Antibody side chains at a charged site on the ATP synthase epsilon chain

A surface crowded with charge is a difficult one to bind, because each charged group gives up some water on burial and needs a well-placed partner in return. This site on the ATP synthase epsilon chain from Clostridiaceae posed that problem, with arginines and lysines interspersed among acidic residues on helices and neighbouring loops. No affinity was measured; all structures and outcomes described here were computed predictions.

Target sequence: MKEIILNIITPEKKFFSGTITKLITEDKEGSLGILPGHMSMVKSLLPHICTFKTKEEKEMKAFISSGILKVDKGSIDILCDSAEWPEDIDVNRAKKAQERAEERIKTMPEGTDIKRAELALKRALIRTKIRNI

Starting antibody Fv, with each chain numbered sequentially: VH: DVQLQESGPSLVKPSQTLSLTCSVTGDLRNAKDGSWIRKFPGNRLEYMGYVDLDEDIVYNPSLKSRISITRDTSKNQYYLDLNSVTTEDTATYYCANNQGKYWGQGTLVTVSA VL: DIVLTQSPATLSVTPGNSVSLSCRASQSVDDQLHWYQQKSHESPRLLIKAAKTLMSGIPSRFSGSGSGTDFTLSINSVETEDFGMYFCQQDEKDPETFGGGTKLEIK

Modelled complex:
């Protein structure tokens, strides 16, 4: 069997469902490649560019926010807060979001959640990056 | 394609809160954010604010003390609350998404005693 | 706030002639200047994105030019369905703002 079923699910929809031959995703420790026959696992995902190849040999890329990856017996489920195709990303709003996050990190007003600000910055940078590749 | 539709009251009394809902249907791949825009009598447009898929919210500073924009991703809805309205808030209210490609039909809200 | 000044306020034209509409920004918006058409009792319709990119389904007689602070929407050979309001809008800086509009009317 050289195929595995990928489901990418957000609160508002099933973002992608289809048969793939390869997935590259990312957790806090780095890139993670999943091929058919991969052992079962559950991972927490950070914002990243997810790439995968369909059984028709089409390469696809998507922005995936924070979420959970589950690999089990011929299926991969990604449950994430948001997912976007490159062509749907509003780069200008991502750039403005980057600026807001950078200001919070730089000025550190009282009550600043530095980890939330760093995640917001990461999401904005990834959104901008995926449009350039 | 994406369809947006505004719903809510057409008449609101001064000092009350104006509450509107934008419902999004169709191909949600293009519904990355929810924006609210209003058109006053005399053809002046004002961008009120937006909420994105990460629920980051940006308001027009002229409205910041009175405006609230929220989203319910499970219902594919955006909400506008505008507090303490006056007759100067009489306008046609639109919701729009991502980059202004899709707009609702607009709903006229009259603020009158 | 970035102020967008559109001129002229009203433009009277005979169908078949060409026109240019101006939008001037109070500070640079790079290429983040967008053009909308709005006819009576209709929602705004996005014509041109990012100064120059014609939206799908918009007639090729529409075109946009400019960058920075000075922008132009051109309509070659105006047709009767083109009469209405035209607005420029910027989203380079928050708050996003609109111009005051140009009314295109039959001469």
């Amino acid at each position: 069997m050289k195929e595995i079923i990928l489901n990418i699910i957000t609160p508002e929809k099933k973002f992608f469902s289809g048969t793939i031959t390869k997935l590259i995703t990312e957790d806090k420790e780095g890139s993670l490649g999943i091929l058919p026959g991969h052992m079962s696992m559950v991972k927490s995902l950070l914002p990243h560019i997810c790439t995968f190849k369909t059984k028709e040999e089409k390469e696809m890329k998507a922005f995936i926010s924070s979420g959970i990856l589950k690999v089990d017996k011929g299926s991969i489920d990604i449950l994430c807060d948001s997912a976007e195709w490159p062509e749907d990303i509003d780069v200008n709003r991502a750039k403005k979001a980057q600026e807001r996050a950078e200001e919070r990190i730089k000025t550190m007003p009282e009550g600043t959640d530095i980890k939330r600000a760093e995640l917001a910055l990461k999401r904005a940078l990834i959104r901008t990056k995926i449009r350039n590749i | 394609d994406v369809q947006l539709q505004e719903s809510g009251p057409s008449l609101v009394k001064p000092s009350q809160t104006l509450s509107l809902t934008c419902s999004v249907t169709g191909d949600l791949r293009n519904a990355k954010d929810g924006s609210w825009i209003r058109k006053f009598p005399g053809n002046r447009l004002e961008y009120m604010g937006y909420v994105d898929l990460d629920e980051d919210i940006v308001y027009n500073p002229s409205l910041k003390s009175r405006i609230s924009i929220t989203r319910d991703t499970s219902k594919n809805q955006y909400y506008l609350d505008l507090n303490s309205v006056t007759t100067e808030d009489t306008a046609t209210y639109y919701c729009a998404n991502n980059q202004g490609k899709y707009w609702g039909q607009g709903t006229l809200v009259t603020v009158s005693a | 706030d970035i102020v967008l000044t559109q001129s002229p306020a009203t433009l009277s034209v005979t169908p078949g002639n060409s026109v240019s509409l101006s939008c001037r920004a109070s500070q640079s918006v790079d290429d983040q200047l967008h053009w909308y058409q709005q006819k009576s009792h209709e929602s705004p319709r996005l014509l041109i994105k990012a100064a120059k990119t014609l939206m799908s389904g918009i007639p090729s007689r529409f075109s946009g030019s400019g960058s920075g602070t000075d922008f132009t929407l051109s309509i070659n050979s105006v047709e009767t369905e083109d009469f209405g309001m035209y607005f420029c809008q910027q989203d380079e800086k928050d708050p996003e703002t609109f111009g005051g509009g140009t009314k295109l009317e039959i001469k």

A script chose the swaps, and each trial was compared with the working design, the best found up to that point.

Trial 1 changed heavy Asp56 to Gly and light Glu96 to Leu. The variant was predicted to bind far less tightly than the starting design. Heavy Asp56, in CDR-H2, had formed a salt bridge with target Arg100, and light Glu96, in CDR-L3, had paired with target Arg93 and Lys96. The variant could not be placed reliably, perhaps because neither replacement could compensate those positive charges.

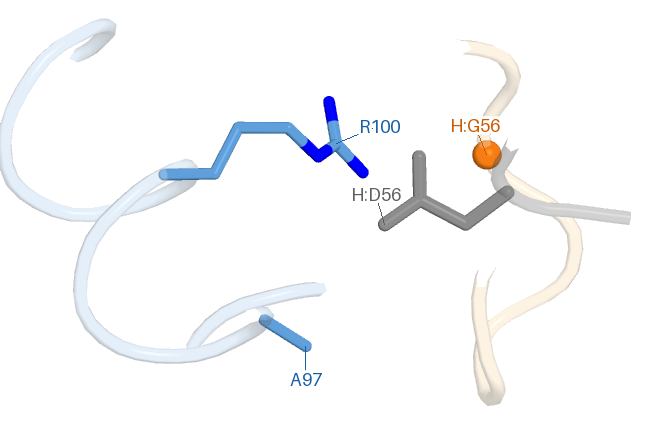
Heavy Asp56 to Gly near target Ala97 and Arg100, with the old side chain gray, the new one orange and target residues blue. These views use one predicted model apiece and draw its polar contacts as dashes; the text goes by what most predictions agree on, which may be fewer bonds.

Trial 2 combined heavy Tyr50 to Trp with light Asp91 to Arg. The predicted consequence for complex formation was a loss. Trp still lay against target Arg93, while light Arg91 kept the backbone hydrogen bonds to target Asn92 and Lys96 and paired with target Asp90. However, it brought positive charge close to target Arg93, which also lost its hydrogen bond from heavy Tyr47. These costs may have outweighed the gains.

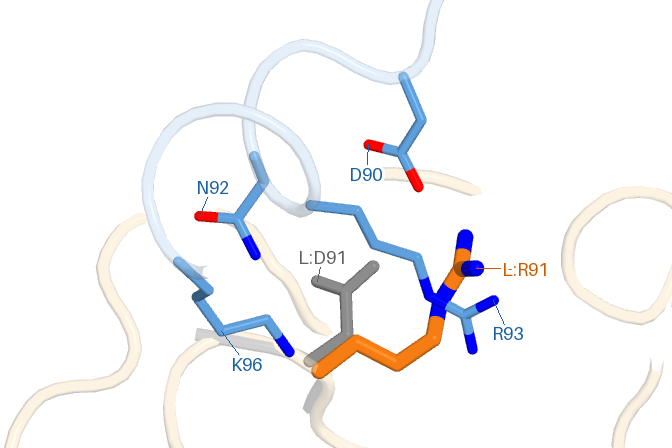
Light Asp91 to Arg beside target Asp90, Asn92, Arg93 and Lys96.

Trial 3 changed light Asp31 to Lys and Gln32 to Arg, both in CDR-L1. The pair seemed to leave predicted affinity intact and was not retained. Position 31 had no lasting target contact in either form, and Arg rested against target Asn92 as Gln had, so the added charge found no partner.

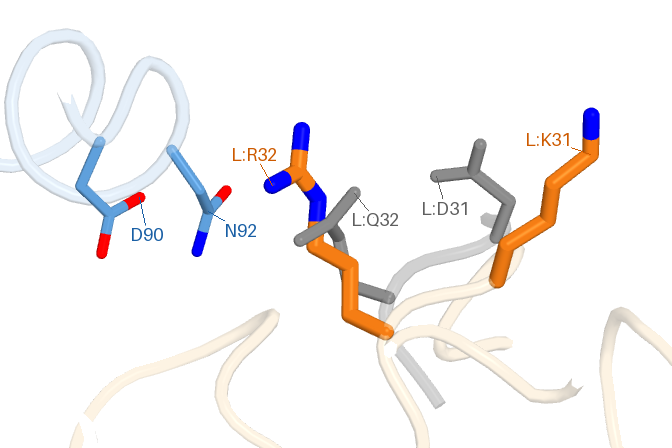
Light Gln32 to Arg and Asp31 to Lys, with target Asp90 and Asn92.

Trial 4 introduced heavy Leu28 to Ala, Asn30 to Lys and Leu53 to Ile, with light Glu92 to Gly. These left modelled binding about as it was, and none was kept. Heavy position 28 lost its backbone hydrogen bond to target Lys13, whereas Ile53 extended the packing from target Glu84 to Ser82. The other positions were marginal to the interface, and small effects may have cancelled.

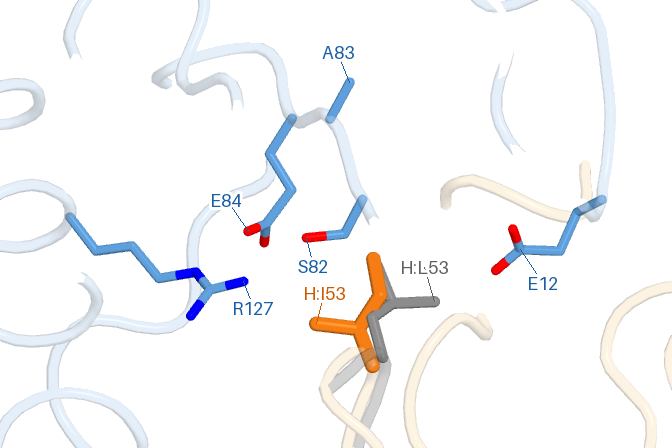
Heavy Leu53 to Ile near target Ser82, Glu84 and Arg127.

Trial 5 paired heavy Ala31 to Arg with heavy Leu53 to Ile. The complex was predicted to be tighter, and both swaps entered the working design. Ile53 again lay against target Ser82 and Glu84, while position 31, in CDR-H1, made no persistent contact before or after. Since the same Ile had appeared in a neutral trial, the contacts did not establish the source of the gain.

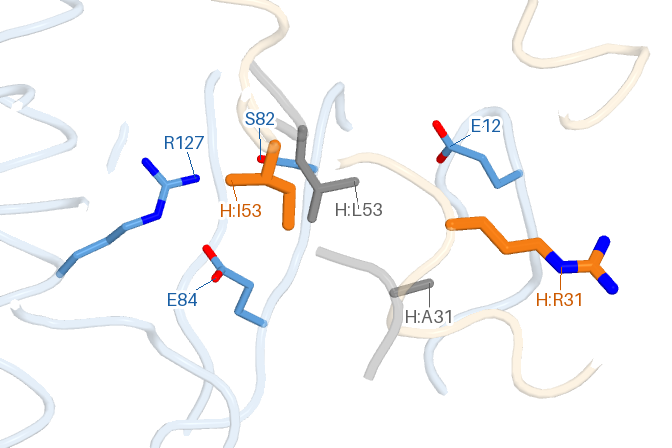
Heavy Leu53 to Ile and Ala31 to Arg, with target Glu12, Ser82, Glu84 and Arg127.

Trial 6 changed heavy Arg29 to His, Ser35 to Ile and Asp54 to Glu, with light Lys93 to Tyr. The computed result was a large loss. Heavy position 29 exchanged its salt bridge with target Asp88 for a backbone hydrogen bond to target Lys13. Heavy Glu54 kept the ion pair with target Arg127 but not that with Arg123, and the other swapped positions only grazed the target. Weaker charge pairing was a plausible cause.

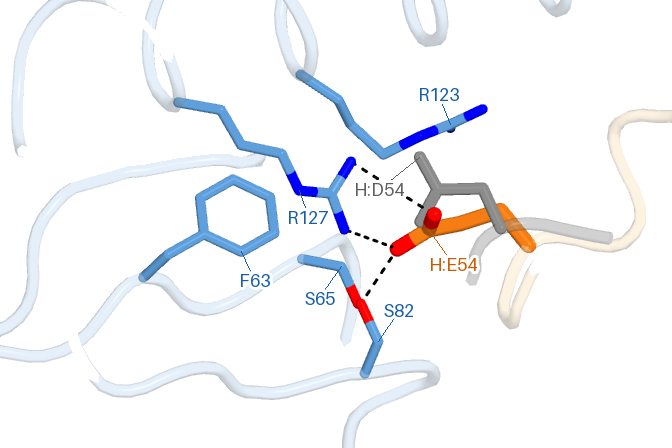
Heavy Asp54 to Glu near target Ser82, Arg123 and Arg127.

Trial 7 changed heavy Leu28 to Pro, Tyr50 to Leu and Ile53 to Thr. Together they appeared to diminish predicted affinity. Tyr50 had lain against target Arg93 and hydrogen-bonded to target Arg100; Leu, lacking both ring and hydroxyl, scarcely reached the former. Pro28 and Thr53 likewise made only glancing contacts where their predecessors had packed, suggesting a generally looser fit.

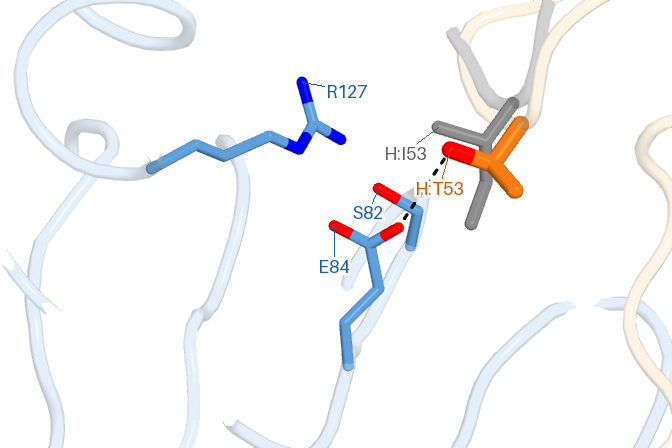
Heavy Ile53 to Thr beside target Ser82, Glu84 and Arg127.

Trial 8 combined heavy Lys32 to Leu and Tyr50 to Trp with light Asp94 to Glu. Their effect was to weaken modelled binding. Leu32 lost the salt bridge to target Glu12, although heavy Arg31 took it over. Trp50 lay against target Arg100 without the hydrogen bond and left Arg93. Light Glu94 paired with target Arg100 but no longer with Lys96, so preserving the charge had not preserved its partners.

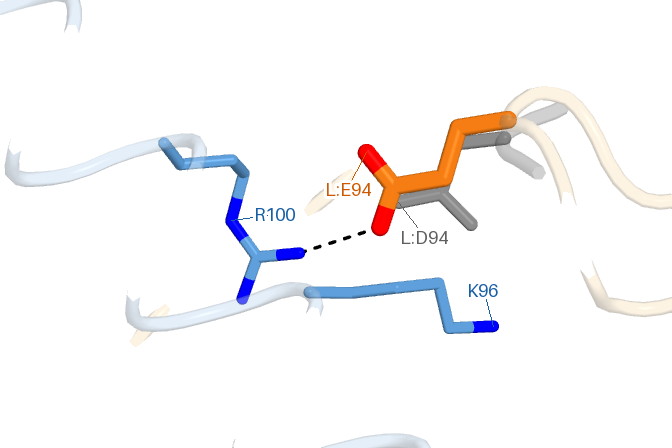
Light Asp94 to Glu with target Lys96 and Arg100.

Trial 9 introduced heavy Asn30 to Tyr, heavy Asp56 to Glu and light Asp31 to Phe. This variant was expected to bind more tightly and became the working design. The longer Glu56 kept the salt bridge to target Arg100 and also reached Arg104. Neither aromatic residue made lasting contact, which made the added reach an attractive explanation, though it was not tested alone.

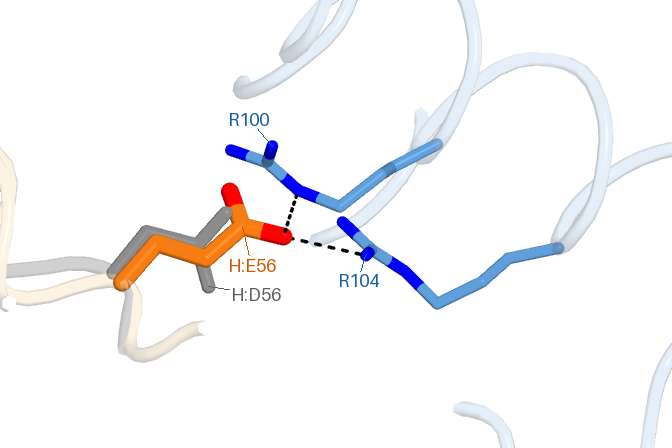
Heavy Asp56 to Glu with target Arg100 and Arg104.

Trial 10 changed heavy Ser35 to Gly, heavy Ile53 to Gly and light Asp94 to Glu. The predicted outcome for the complex was a loss. Gly53 gave up the packing against target Glu84, Gly35 lost a faint contact with target Arg93, and light Glu94 again failed to form the salt bridge with target Lys96. Heavy Asp52 also lost its pairing with target Arg100, so the disturbance apparently spread.

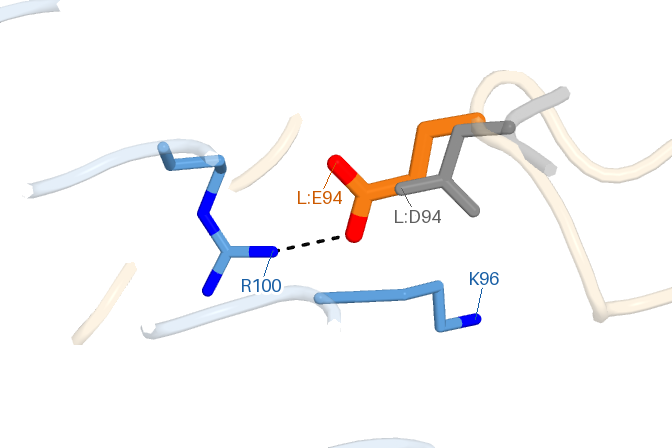
Light Asp94 to Glu alongside target Lys96 and Arg100.

Trial 11 changed heavy Asp33 to Glu, Glu55 to Gly, Gln99 to Asn and Lys101 to Arg. The set seemed to enhance predicted affinity and was carried forward. Asp33 had by then lost its original contact with target Arg93, and Glu restored that salt bridge. In CDR-H3, Asn99 hydrogen-bonded to target Asp90, where Gln had merely packed. Positions 55 and 101 stayed clear of the target. Either new polar contact could have contributed.

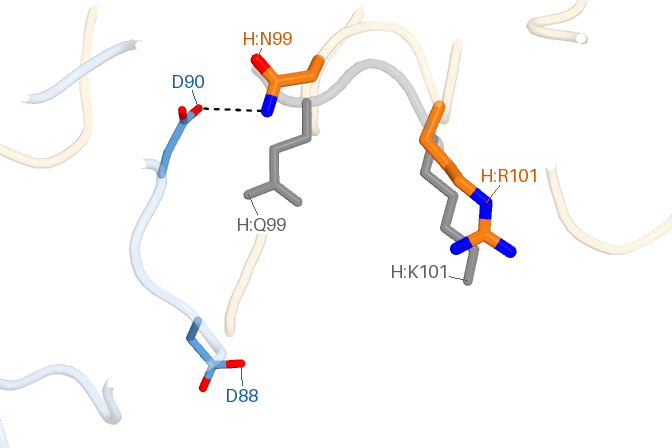
Heavy Gln99 to Asn and Lys101 to Arg, with target Asp88 and Asp90.

Trial 12 combined heavy Asn99 to His with light Asp94 to Tyr and Glu96 to Pro. These greatly weakened computed binding. His99 hydrogen-bonded to the backbone of target Asp88 and Asp90, but the light-chain swaps removed the salt bridges from CDR-L3 to target Lys96 and Arg100. Tyr94 still lay against that lysine, suggesting that packing could not substitute for charge there.

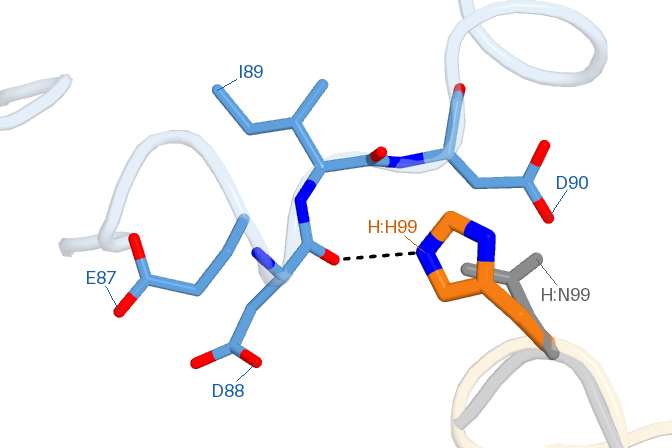
Heavy Asn99 to His near target Asp88 and Asp90, with the old binder laid onto the new pose.

Trial 13 returned heavy Glu33 to Asp and Glu56 to Asp, and changed light Gln32 to Arg and Glu96 to Asp. The complex was predicted to be far less tight. The light-chain positions kept their contacts, but the shortened heavy-chain acids lost their salt bridges, position 33 with target Arg93 and position 56 with target Arg100 and Arg104. Heavy Asn99 also released target Asp90. The pattern suggested that reach mattered as well as charge.

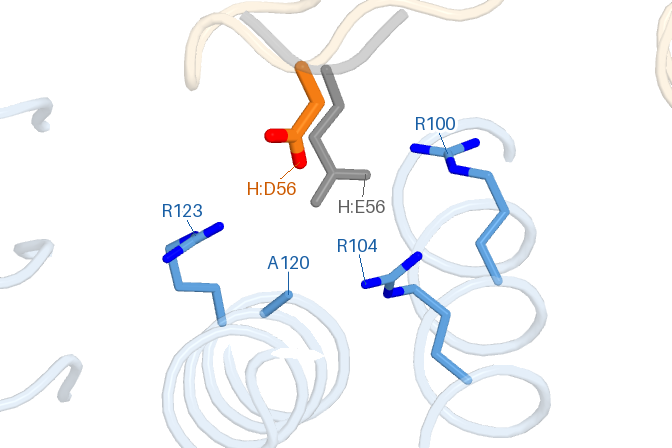
Heavy Glu56 to Asp near target Arg100, Arg104 and Arg123.

Trial 14 changed heavy Ile53 to Tyr and Asp54 to Glu. The modelled consequence was a large loss. Tyr only brushed target Glu84, where Ile had packed, and light Lys93 lost its salt bridge to target Glu99. Yet heavy Glu54 retained the pairing with target Arg123 and Arg127, so the contacts did not readily explain the size of the decline.

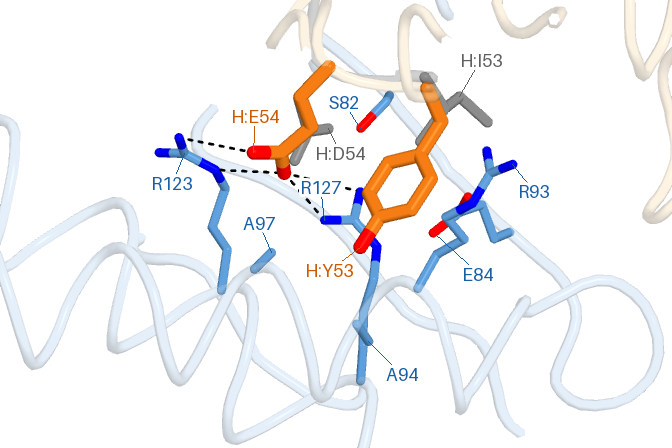
Heavy Asp54 to Glu and Ile53 to Tyr, with target Ser82, Glu84, Arg123 and Arg127.

Trial 15 introduced heavy Tyr50 to Glu and Asn99 to Arg, with light Asp91 to Asn and Glu96 to Arg. Predicted affinity appeared to fall sharply, and no dependable arrangement of the complex emerged. The original residues had engaged target Asp90, Asn92, Arg93, Lys96 and Arg100. Putting Arg where an acid had paired with target Lys96 may have introduced repulsion, though the swaps could not be separated.

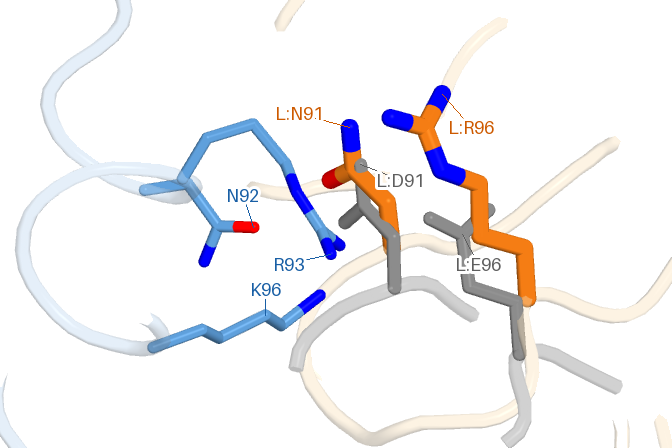
Light Asp91 to Asn and Glu96 to Arg, with target Asn92, Arg93 and Lys96.

Trial 16 paired heavy Glu33 to Pro with light Asp91 to Glu. The effect was to weaken predicted binding greatly. Pro lost the salt bridge to target Arg93 and may have constrained CDR-H1. Light Glu91 kept its backbone hydrogen bonds and paired with that arginine instead, but also approached the like-charged target Asp90. The replacement salt bridge was evidently insufficient.

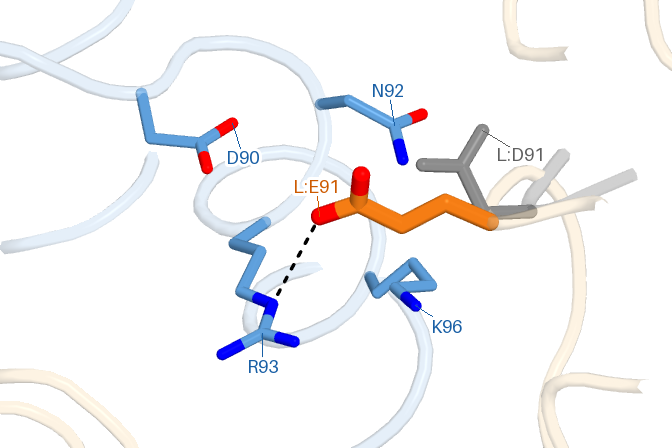
Light Asp91 to Glu among target Asp90, Asn92, Arg93 and Lys96.

Trial 17 changed heavy Arg29 to Lys, Glu33 to Met and Asp52 to Pro, with light Asp94 to Lys. The variant was predicted to bind far less tightly, and its placement was too uncertain to assign contacts. Every replaced residue had formed a salt bridge. Removing the acids facing target Arg93, Lys96 and Arg100, and putting a positive charge in place of one, probably undermined the charge matching.

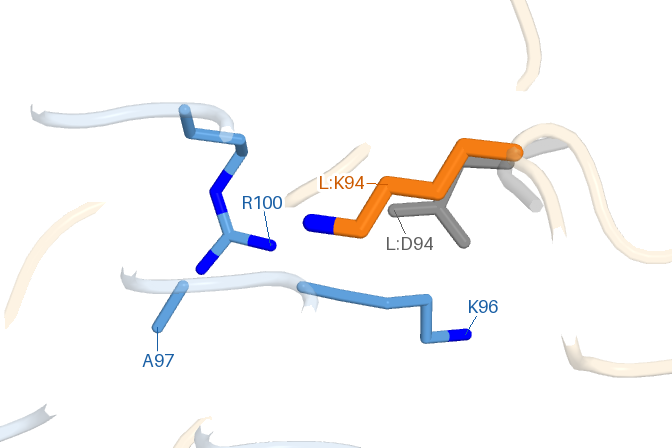
Light Asp94 to Lys near target Lys96 and Arg100, with the variant laid onto the earlier design's pose.

The best design overall was that of trial 11, which also carried the swaps from trials 5 and 9. It was predicted to bind far better than the starting antibody, with a confidently modelled interface.

Final sequence: VH: DVQLQESGPSLVKPSQTLSLTCSVTGDLRYRKEGSWIRKFPGNRLEYMGYVDIDGEIVYNPSLKSRISITRDTSKNQYYLDLNSVTTEDTATYYCANNNGRYWGQGTLVTVSA VL: DIVLTQSPATLSVTPGNSVSLSCRASQSVDFQLHWYQQKSHESPRLLIKAAKTLMSGIPSRFSGSGSGTDFTLSINSVETEDFGMYFCQQDEKDPETFGGGTKLEIK

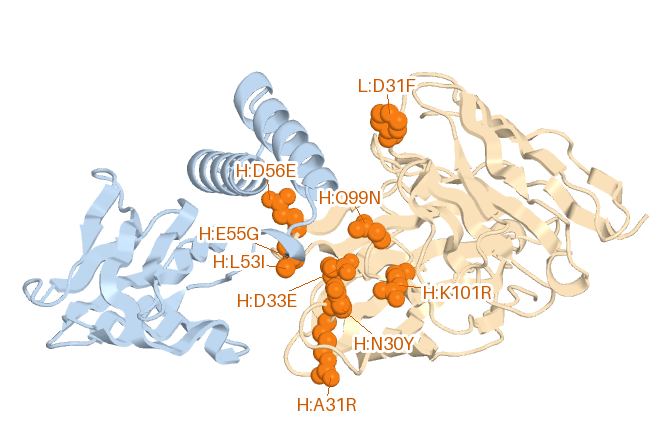
The final complex, with the target pale blue, the binder pale orange and side chains differing from the start as orange spheres.

The predictions favoured acids of matched length facing the target's basic residues, although every trial combined swaps and no position was tested alone. Glu suited heavy 33, against target Arg93, and heavy 56, against target Arg100 and Arg104. Asp suited heavy 52, against target Arg100; heavy 54, against target Arg123 and Arg127; and light 94, which joined light Glu96 at target Lys96. Light Asp91 supplied backbone hydrogen bonds to target Asn92 and Lys96.

Around these acids, the preferred design placed the ring and hydroxyl of heavy Tyr50 at target Arg93 and Arg100, a branched aliphatic residue at heavy 53 against target Glu84, and the short amide of heavy Asn99 at target Asp90. Heavy Arg29, heavy Lys32 and light Lys93 met target Asp88, Glu12 and Glu99, respectively, while light positions 31 and 32 appeared more tolerant. The predictions argued against removing or reversing the interfacial acids, placing a long charged side chain at light 91, replacing heavy Tyr50, and treating Asp and Glu as interchangeable.